The target is a protein from Photorhabdus luminescens subsp. laumondii TTO1 (complete genome segment 8/17), possibly a single domain of it.

Target sequence: MAHIQLGNGEIINLTEAETRNSREAKGGYVYMLDNIAYKPMNLNNSIKSVFKNCDRSYGLPSVYLDVFNAKFSFQGSNGIDRNDDATIIKMKRIDTSNNSGNHFFQISHGGRANLENFINNESDKERLKRILRALCAARESNLKDIQGFYSSKGSNPILFCDIHCGTTPSLEIEELIEYTQNRMKNSLDD

Starting minibinder sequence: MSVADRIIAFAQRRKAGEELSDAERAELHELAAALDSEDVDEYIPDPTADAPFVLFKYGDHEVLYDGGPDGPNGALFLSRRARRRR

A model of the two together, with the target as the first chain:
Amino acid sequence: MAHIQLGNGEIINLTEAETRNSREAKGGYVYMLDNIAYKPMNLNNSIKSVFKNCDRSYGLPSVYLDVFNAKFSFQGSNGIDRNDDATIIKMKRIDTSNNSGNHFFQISHGGRANLENFINNESDKERLKRILRALCAARESNLKDIQGFYSSKGSNPILFCDIHCGTTPSLEIEELIEYTQNRMKNSLDD
Amino acid sequence: MSVADRIIAFAQRRKAGEELSDAERAELHELAAALDSEDVDEYIPDPTADAPFVLFKYGDHEVLYDGGPDGPNGALFLSRRARRRR
């Protein structure tokens, strides 16, 4: 019985959505409908500001499609229906099933090594440039707890998710940028 | 003023919040295409690209410029070079 009511009165019905547990999400779930995911959050305009800055100022490649405020109706853990103001993160649902070519990473959970292997195995120069651009955008955005998806297919080799920004670049992102630069230099020598 | 200095000057203005005009974006594009590896400390060109892609290190700066068609805001990033571990 979950739904999102937009300012124009339009309803996004989440009753039949698949769910994923999330401690950050208002009501405890991320809701997945087809190729779209909705993550309700406690009402917080700074989430909107972070998205606008990352998208417009730094061109950060991410799964985020929109961030907007709405009424969110859901059943609370005590069984009582709620209809709260919320900030909604609308994002791409990334298929990580076998043979999709898409893989989740989180740098703090071994993701750095996975990214280094991904970068080292990439032979397409255009994709290496897009990897480097994505990492540089992450550095300029001061991302912390860096996580996202890398893909062996298509034009978006990296898409970040769960965007949180600190005040300084992470050491790991600096080192991944250097790793990618060295990989690109070695490619020119071939 | 060298080509690298001129690119850094554009990057400094953008980092300060200035939007570059279409004429300035075109000039930046030409400067990136004209950058010579001998004028910088490190240089990664894309010799196969129709649009300039350069990453270079010069003095205390690292610059990435990507003049490709994929971003309406363009990619022009200026950072300080990472301090080498001693």
């Amino acid at each position: 019985m979950a739904h999102i009511q937009l300012g124009n009165g339009e309803i996004i019905n989440l009753t039949e959505a698949e769910t994923r547990n999330s401690r950050e999400a208002k009501g405890g779930y991320v809701y997945m409908l087809d190729n779209i995911a909705y993550k309700p959050m406690n009402l917080n305009n700074s989430i909107k500001s972070v998205f606008k800055n990352c998208d417009r100022s730094y061109g950060l490649p991410s799964v985020y499609l929109d961030v907007f405020n709405a009424k969110f109706s859901f059943q609370g853990s005590n069984g009582i229906d709620r209809n709260d103001d919320a900030t909604i993160i609308k994002m791409k649902r990334i298929d990580t099933s076998n043979n999709s070519g898409n893989h989740f990473f989180q740098i703090s959970h071994g993701g750095r090594a996975n990214l280094e292997n991904f970068i080292n195995n990439e032979s397409d120069k255009e994709r290496l440039k897009r990897i480097l651009r994505a990492l540089c955008a992450a550095r300029e955005s001061n991302l912390k707890d860096i996580q996202g998806f890398y893909s062996s297919k298509g034009s978006n080799p990296i898409l970040f998710c769960d965007i949180h920004c600190g005040t300084t670049p992470s050491l790991e992102i600096e080192e991944l940028i250097e790793y990618t630069q060295n990989r690109m230099k070695n490619s020119l020598d071939d | 003023m060298s080509v690298a200095d001129r690119i850094i000057a554009f990057a400094q203005r953008r980092k300060a919040g200035e939007e570059l005009s279409d004429a300035e974006r075109a000039e930046l594009h030409e400067l990136a295409a004209a950058l010579d590896s001998e004028d910088v400390d490190e240089y990664i060109p894309d010799p196969t690209a129709d649009a300039p892609f350069v990453l270079f290190k010069y003095g205390d700066h690292e610059v990435l410029y990507d003049g490709g068609p994929d971003g309406p805001n363009g990619a022009l990033f200026l950072s300080r070079r990472a301090r080498r571990r001693r």

All structures and binding effects described here are computed predictions rather than measurements.

Trial 1. Would the binder's D70→E variant bind the target more weakly than the starting design, or more strongly?

Prediction: Probably neither; roughly equal. The loop residue D70 forms a salt bridge with target R130, whereas the longer glutamate finds no lasting partner. That bridge seems dispensable, at least while the position stays acidic. D70 is kept.

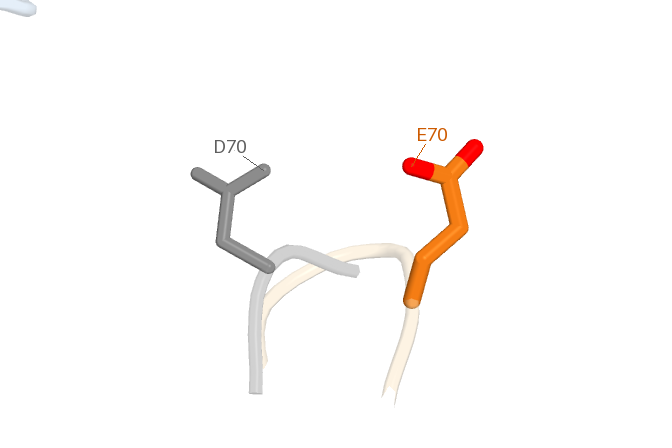
D70→E, with the old side chain gray and the new one orange; target residues, blue in other close-ups, are too distant to be drawn. These views use one predicted model apiece and draw its polar contacts as dashes; the discussion ignores those that don't recur across predictions.

Trial 2. Is there any binding benefit from F77→V?

Prediction: None. It's a liability. On strand 4, the ring of F77 lies against target C136, A137 and E140. With valine, the binder cannot be placed reliably on the target, perhaps because so short a side chain cannot cover this patch. F77 stays.

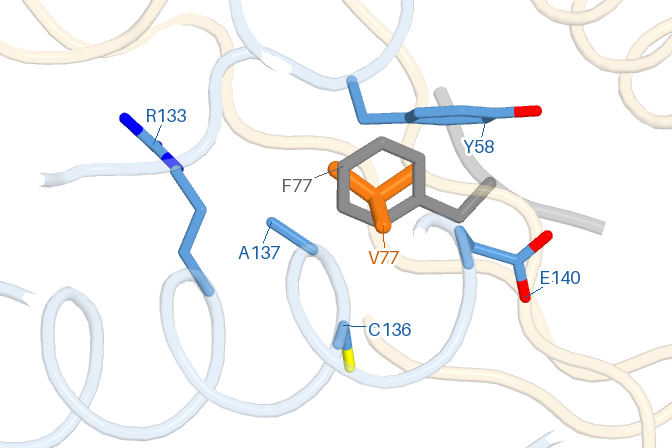
F77→V beside target Y58, R133, C136, A137 and E140.

Trial 3. How would you describe the impact of E42→Q on binding?

Prediction: Negative, most likely. E42, on strand 1, makes a salt bridge with target K185. Glutamine has nearly the same shape but no charge, and it leaves the binding mode uncertain. This suggests that the charge matters, and E42 remains.

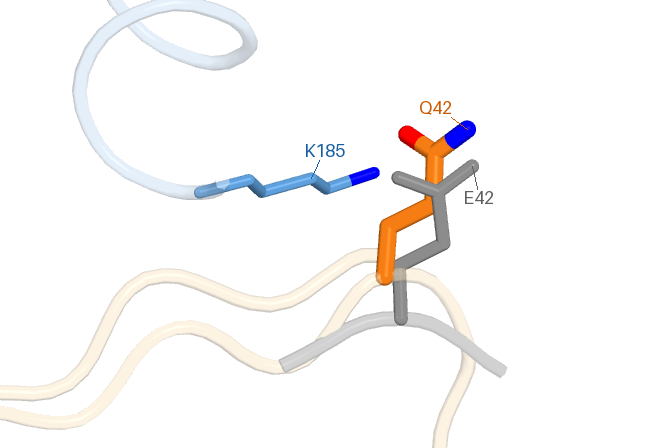
E42→Q beside target K185.

Trial 4. Would D66→E weaken binding or strengthen it?

Prediction: Weaken it, most likely. D66, on strand 3, rests against target R133 and pairs with its charge. The variant has no well-defined placement. Since glutamate keeps the charge, its extra length may be what suits this site poorly. D66 is retained.

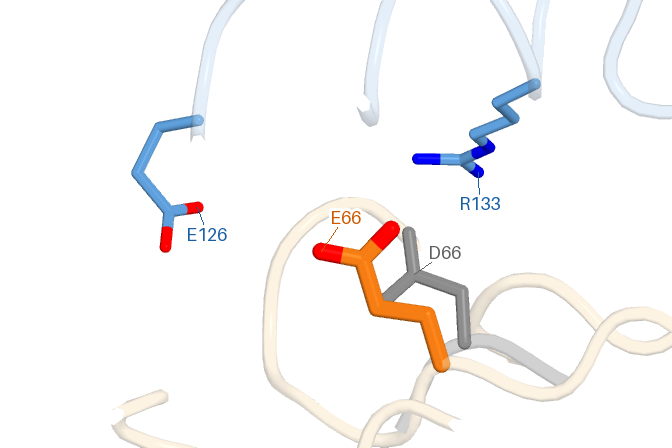
D66→E near target E126 and R133.

Trial 5. Does binding gain anything from D70→V?

Prediction: No, it is expected to suffer. Valine cannot form the salt bridge with target R130, and the binder's position becomes uncertain. Glutamate gives up that bridge harmlessly, so the likelier problem is losing the negative charge altogether or putting a branched, nonpolar residue in this loop. The starting design stands.

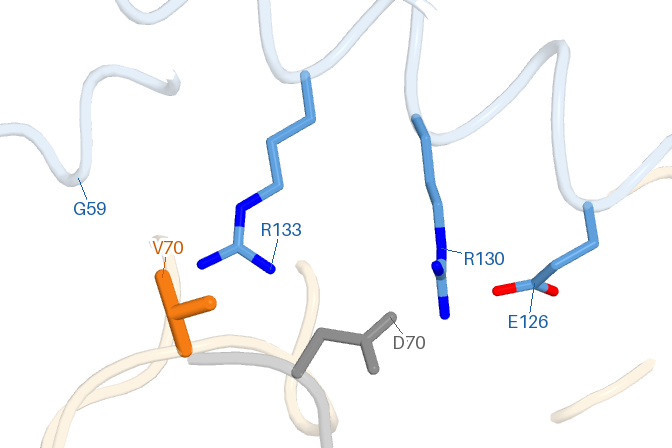
D70→V laid onto the earlier design's pose, with target G59, E126, R130 and R133.

Trial 6. What impact does P45→R have on binding?

Prediction: Strongly positive, most likely. At this strand 1 position, proline and arginine both just graze target L188. Elsewhere, binder D70 gains a salt bridge with target R133, while binder I44 loses contact with target M184. These changes do not readily explain so large a gain. Replacing proline may let the strand adopt a better backbone shape. This variant becomes the best design so far.

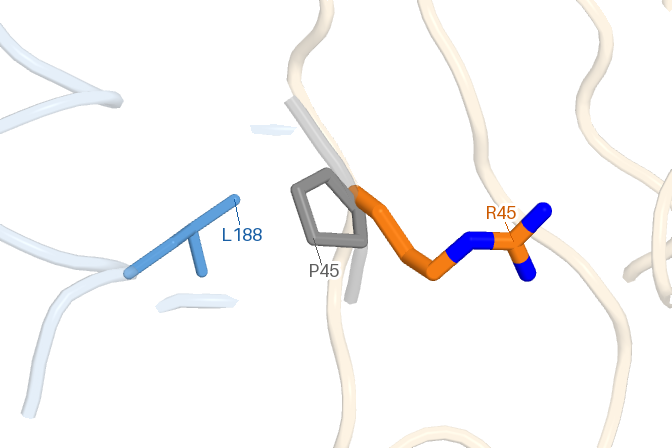
P45→R near target L188.

Trial 7. Would the S79→E variant bind more weakly than the best design so far, or more strongly?

Prediction: Much more weakly, most likely. S79, on strand 4, touches target R139 and hydrogen-bonds to it. Glutamate makes a salt bridge with that arginine, but also brings its charge close to target E140 and E174. Repulsion from these acids plausibly outweighs the new attraction. S79 stays.

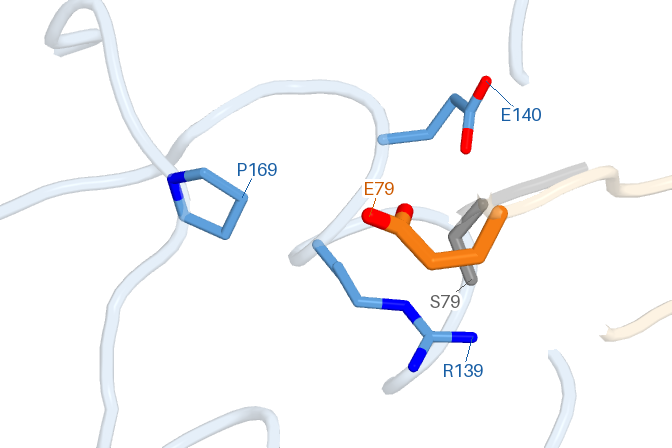
S79→E beside target R139, E140 and P169.

Trial 8. Any binding benefit from I44→S?

Prediction: None. It's a serious liability. I44, on strand 1, nestles against target Q181 and K185, whose side chains offer nonpolar stems beneath their polar tips. Small, polar serine probably cannot replace that contact, and no dependable binding mode emerges. I44 is kept.

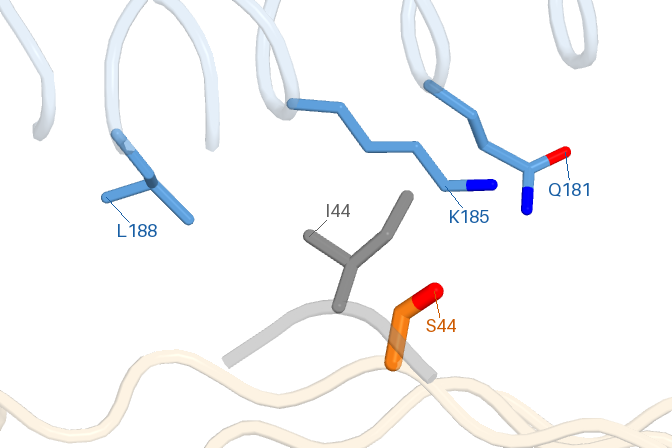
I44→S near target Q181, K185 and L188.

Trial 9. How would you describe the combined impact of K15→A, L55→D and L64→F?

Prediction: Strongly negative, most likely. On helix 1, alanine gives up the faint contact of K15 with target E140. On strand 2, D55 meets target L132 and Q181 as leucine does, and adds a hydrogen bond to Q181. On strand 3, F64 keeps leucine's contacts with target L132, R133 and C136.

Meanwhile, binder D66 loses its salt bridge with target R133, and binder S79 its hydrogen bond to target R139. A charge placed against nonpolar L132 is a plausible cause of the setback, though the trial does not isolate it. None of the substitutions is kept.

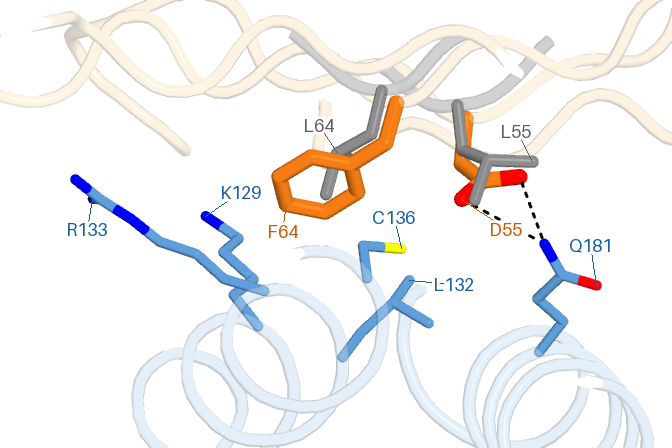
L64→F and L55→D with target K129, L132, R133, C136 and Q181.

Trial 10. Would A33→K, Y43→S and L64→F together make binding weaker or stronger?

Prediction: Stronger, most likely. Binder positions 33, on helix 2, and 43, on strand 1, make no consistent target contact before or after. F64 sits against target L132, R133 and C136, as L64 does. Binder F53 gains contact with target L132, while binder E62 loses a hydrogen bond to target Q181 and binder D70 its bridge to target R133.

The ring may fill the site better, but the gain belongs to the three substitutions as a set. It also suggests that F64 alone does not account for trial 9. All three are carried forward in the best design so far.

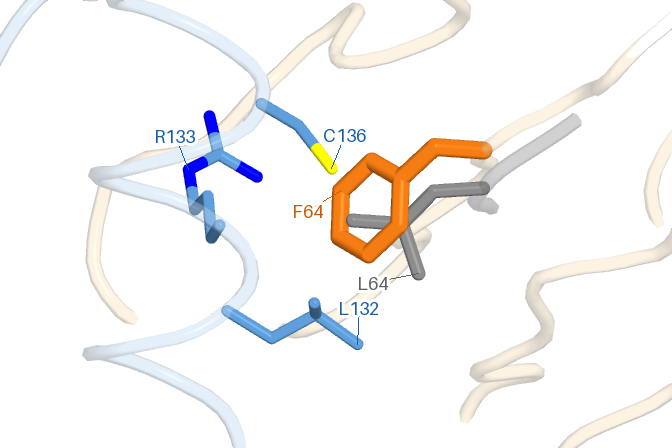
L64→F beside target L132, R133 and C136.

Trial 11. Is there any binding benefit from Y58→R, G67→A and N73→R in the binder?

Prediction: No benefit, no harm. Position 58 is on strand 2, positions 67 and 73 are in a loop, and none engages the target steadily in either form. That may explain the tolerance, although binder F53 loses contact with target L132. The substitutions are not adopted.

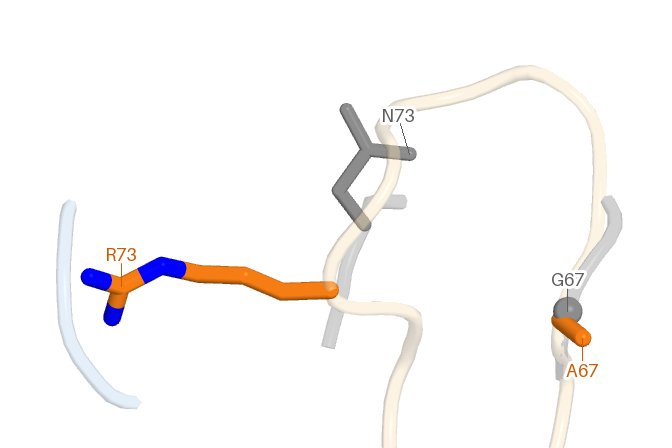
N73→R and G67→A, with no target residue close enough to be drawn.

Trial 12. How would you describe the impact of R84→D?

Prediction: Negligible, most likely. Neither residue holds on to the target from this loop near the binder's end, so the charge reversal probably lies too far away to matter. Binder D70 regains its bridge to target R133, and binder S79 sits less snugly against target R139. R84 stays.

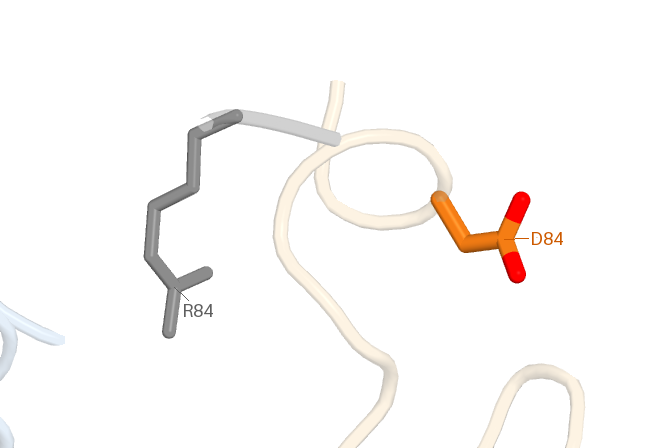
R84→D, with the old binder laid onto the new pose and no target residue near enough to appear.

Trial 13. Would a variant with D46→H, D66→S and F77→N bind more weakly or more strongly?

Prediction: Far more weakly, most likely. In the best design so far, D46 on strand 1 bridges to target K125 and K129, despite lying near target E126. Binder D66 pairs with target R133, and binder F77 covers target Y58, C136, A137 and E140. Without the two acids and the ring, the binder has no reliable placement. The loss cannot be apportioned, though trials 2 and 4 show that two of these positions are sensitive. The set is dropped.

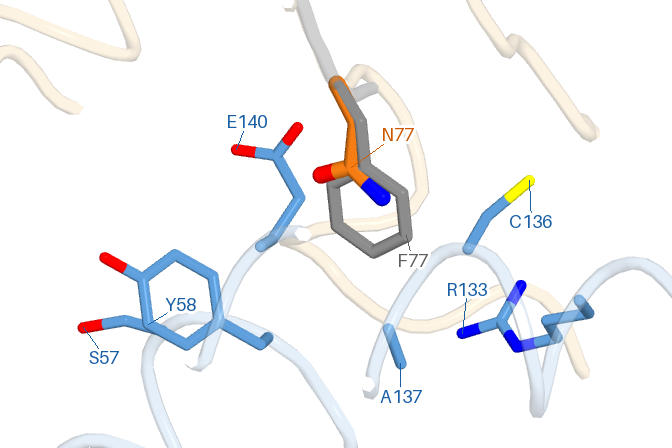
F77→N laid onto the earlier design's pose, with target S57, Y58, R133, C136, A137 and E140.

Trial 14. Does F64→W bring any binding benefit?

Prediction: None. It's a major liability. F64 fits against target L132, R133 and C136, and with tryptophan the arrangement of the complex becomes uncertain. The site accommodates leucine and phenylalanine, so the double ring may simply be too bulky. F64 remains.

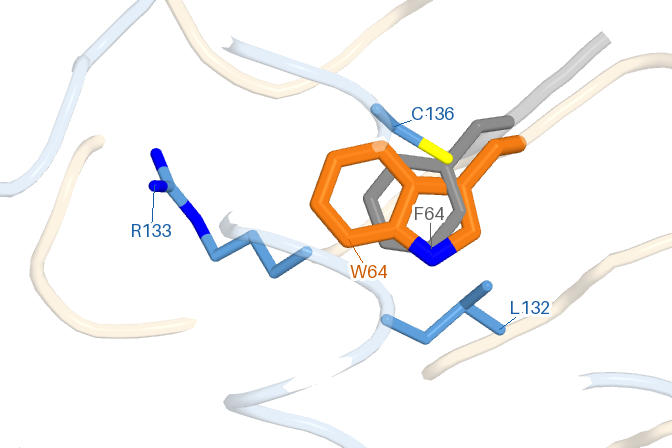
F64→W beside target L132, R133 and C136.

Trial 15. What is the joint impact of T48→S, D70→E and A75→E?

Prediction: Negative, most likely. All three lie in binder loops. S48 preserves threonine's hydrogen bond to target K125, E70 loses the bridge to target R130, and E75, like alanine, only brushes target R133. D70→E alone is neutral in the starting design, so the other substitutions or the combination may be responsible. The contacts do not settle it, and none is kept.

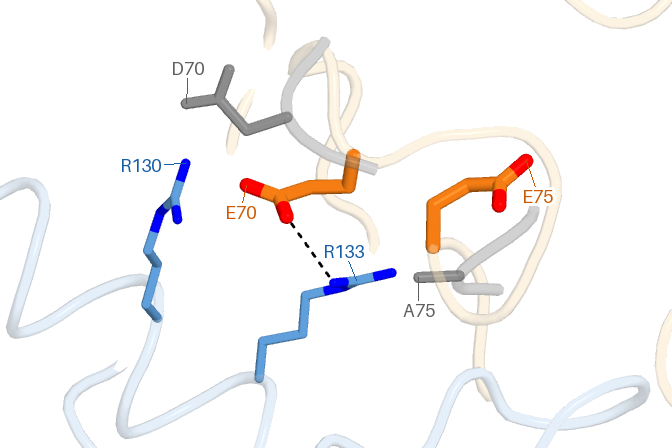
D70→E and A75→E near target R130 and R133.

Trial 16. Would the I44→N variant bind more weakly than the best design so far, or more strongly?

Prediction: Much more weakly, most likely. Here I44 lies against target Q181, M184 and K185. Asparagine is closer to isoleucine in size than serine is, yet it too leaves the binding mode unresolved. Together, the two results suggest a need for a nonpolar side chain. I44 stays.

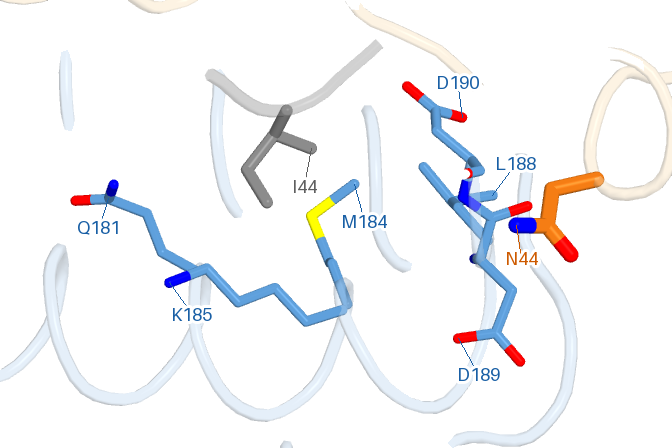
I44→N laid onto the earlier design's pose, with target residues including Q181, M184, K185 and L188.

Trial 17. Any binding benefit from F53→V, K57→G and F77→L?

Prediction: None. The set is a large liability. On strand 2, F53 contacts target K129, L132 and M184, whereas valine meets target E126, K129 and R130, with a backbone hydrogen bond to K129. Glycine removes the light touch of binder K57 on target E178 and Q181. Binder L77 still reaches target Y58, C136 and A137, but trades E140 for R133.

The binder shifts on the target. Its E42 loses the bridge to target K185, its I44 leaves target Q181 and K185 for K129, and its R14 hydrogen-bonds to the backbone of target R56. The new contacts apparently fail to make up for the old. Smaller side chains and a flexible glycine in a strand could each contribute. The set is discarded.

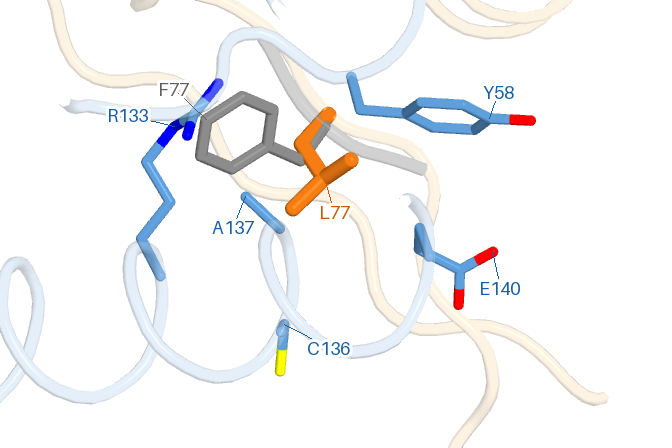
F77→L, with the old binder laid onto the new pose, beside target Y58, R133, C136, A137 and E140.

The best design overall comes from trial 10. It carries A33→K, Y43→S, P45→R and L64→F, and is predicted to bind far better than the starting design, with a confidently modelled interface.

Final sequence: MSVADRIIAFAQRRKAGEELSDAERAELHELAKALDSEDVDESIRDPTADAPFVLFKYGDHEVFYDGGPDGPNGALFLSRRARRRR

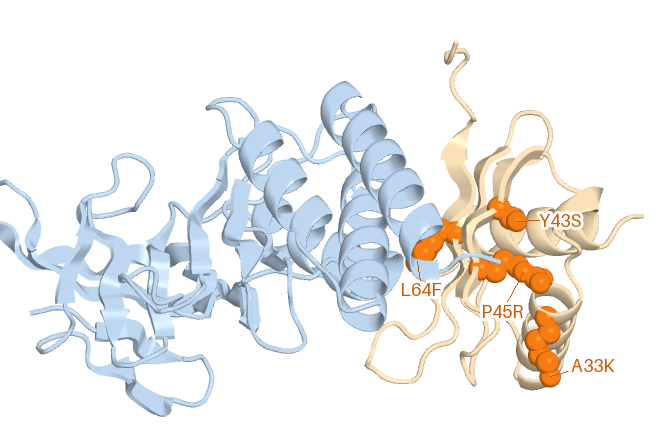
The whole final complex, with the target pale blue, the binder pale orange and the side chains that differ from the start as orange spheres.

Against this target, the predictions favor strands that lay nonpolar side chains across the target's helices. Binder I44 covers target Q181, M184 and K185, binder F53, L55 and F64 gather around target L132, and binder F77 spans target C136 and A137. Size appears to matter: phenylalanine fares better than valine at 77, and far better than tryptophan at 64. Arginine is strongly preferred to proline at 45, despite making little contact.

Around this core, the predictions favor acids facing the target's basic residues: binder E42 with target K185, D46 with K125 and K129, E62 with R139, and the short D66 with R133. Binder K15 pairs with target E140 and binder T48 hydrogen-bonds to target K125, though these, like D46 and E62, are not tested alone. Binder position 70 accepts either acid in the starting design, while 79 does better with a small hydrogen-bonding serine.

The predictions argue against polar residues at binder position 44, removing the charge at 42, lengthening the acid at 66, valine at 70, and an acid at 79, close to target E140 and E174. Less directly, the combined substitutions warn against a charge at 55 and against shrinking several interface side chains at once.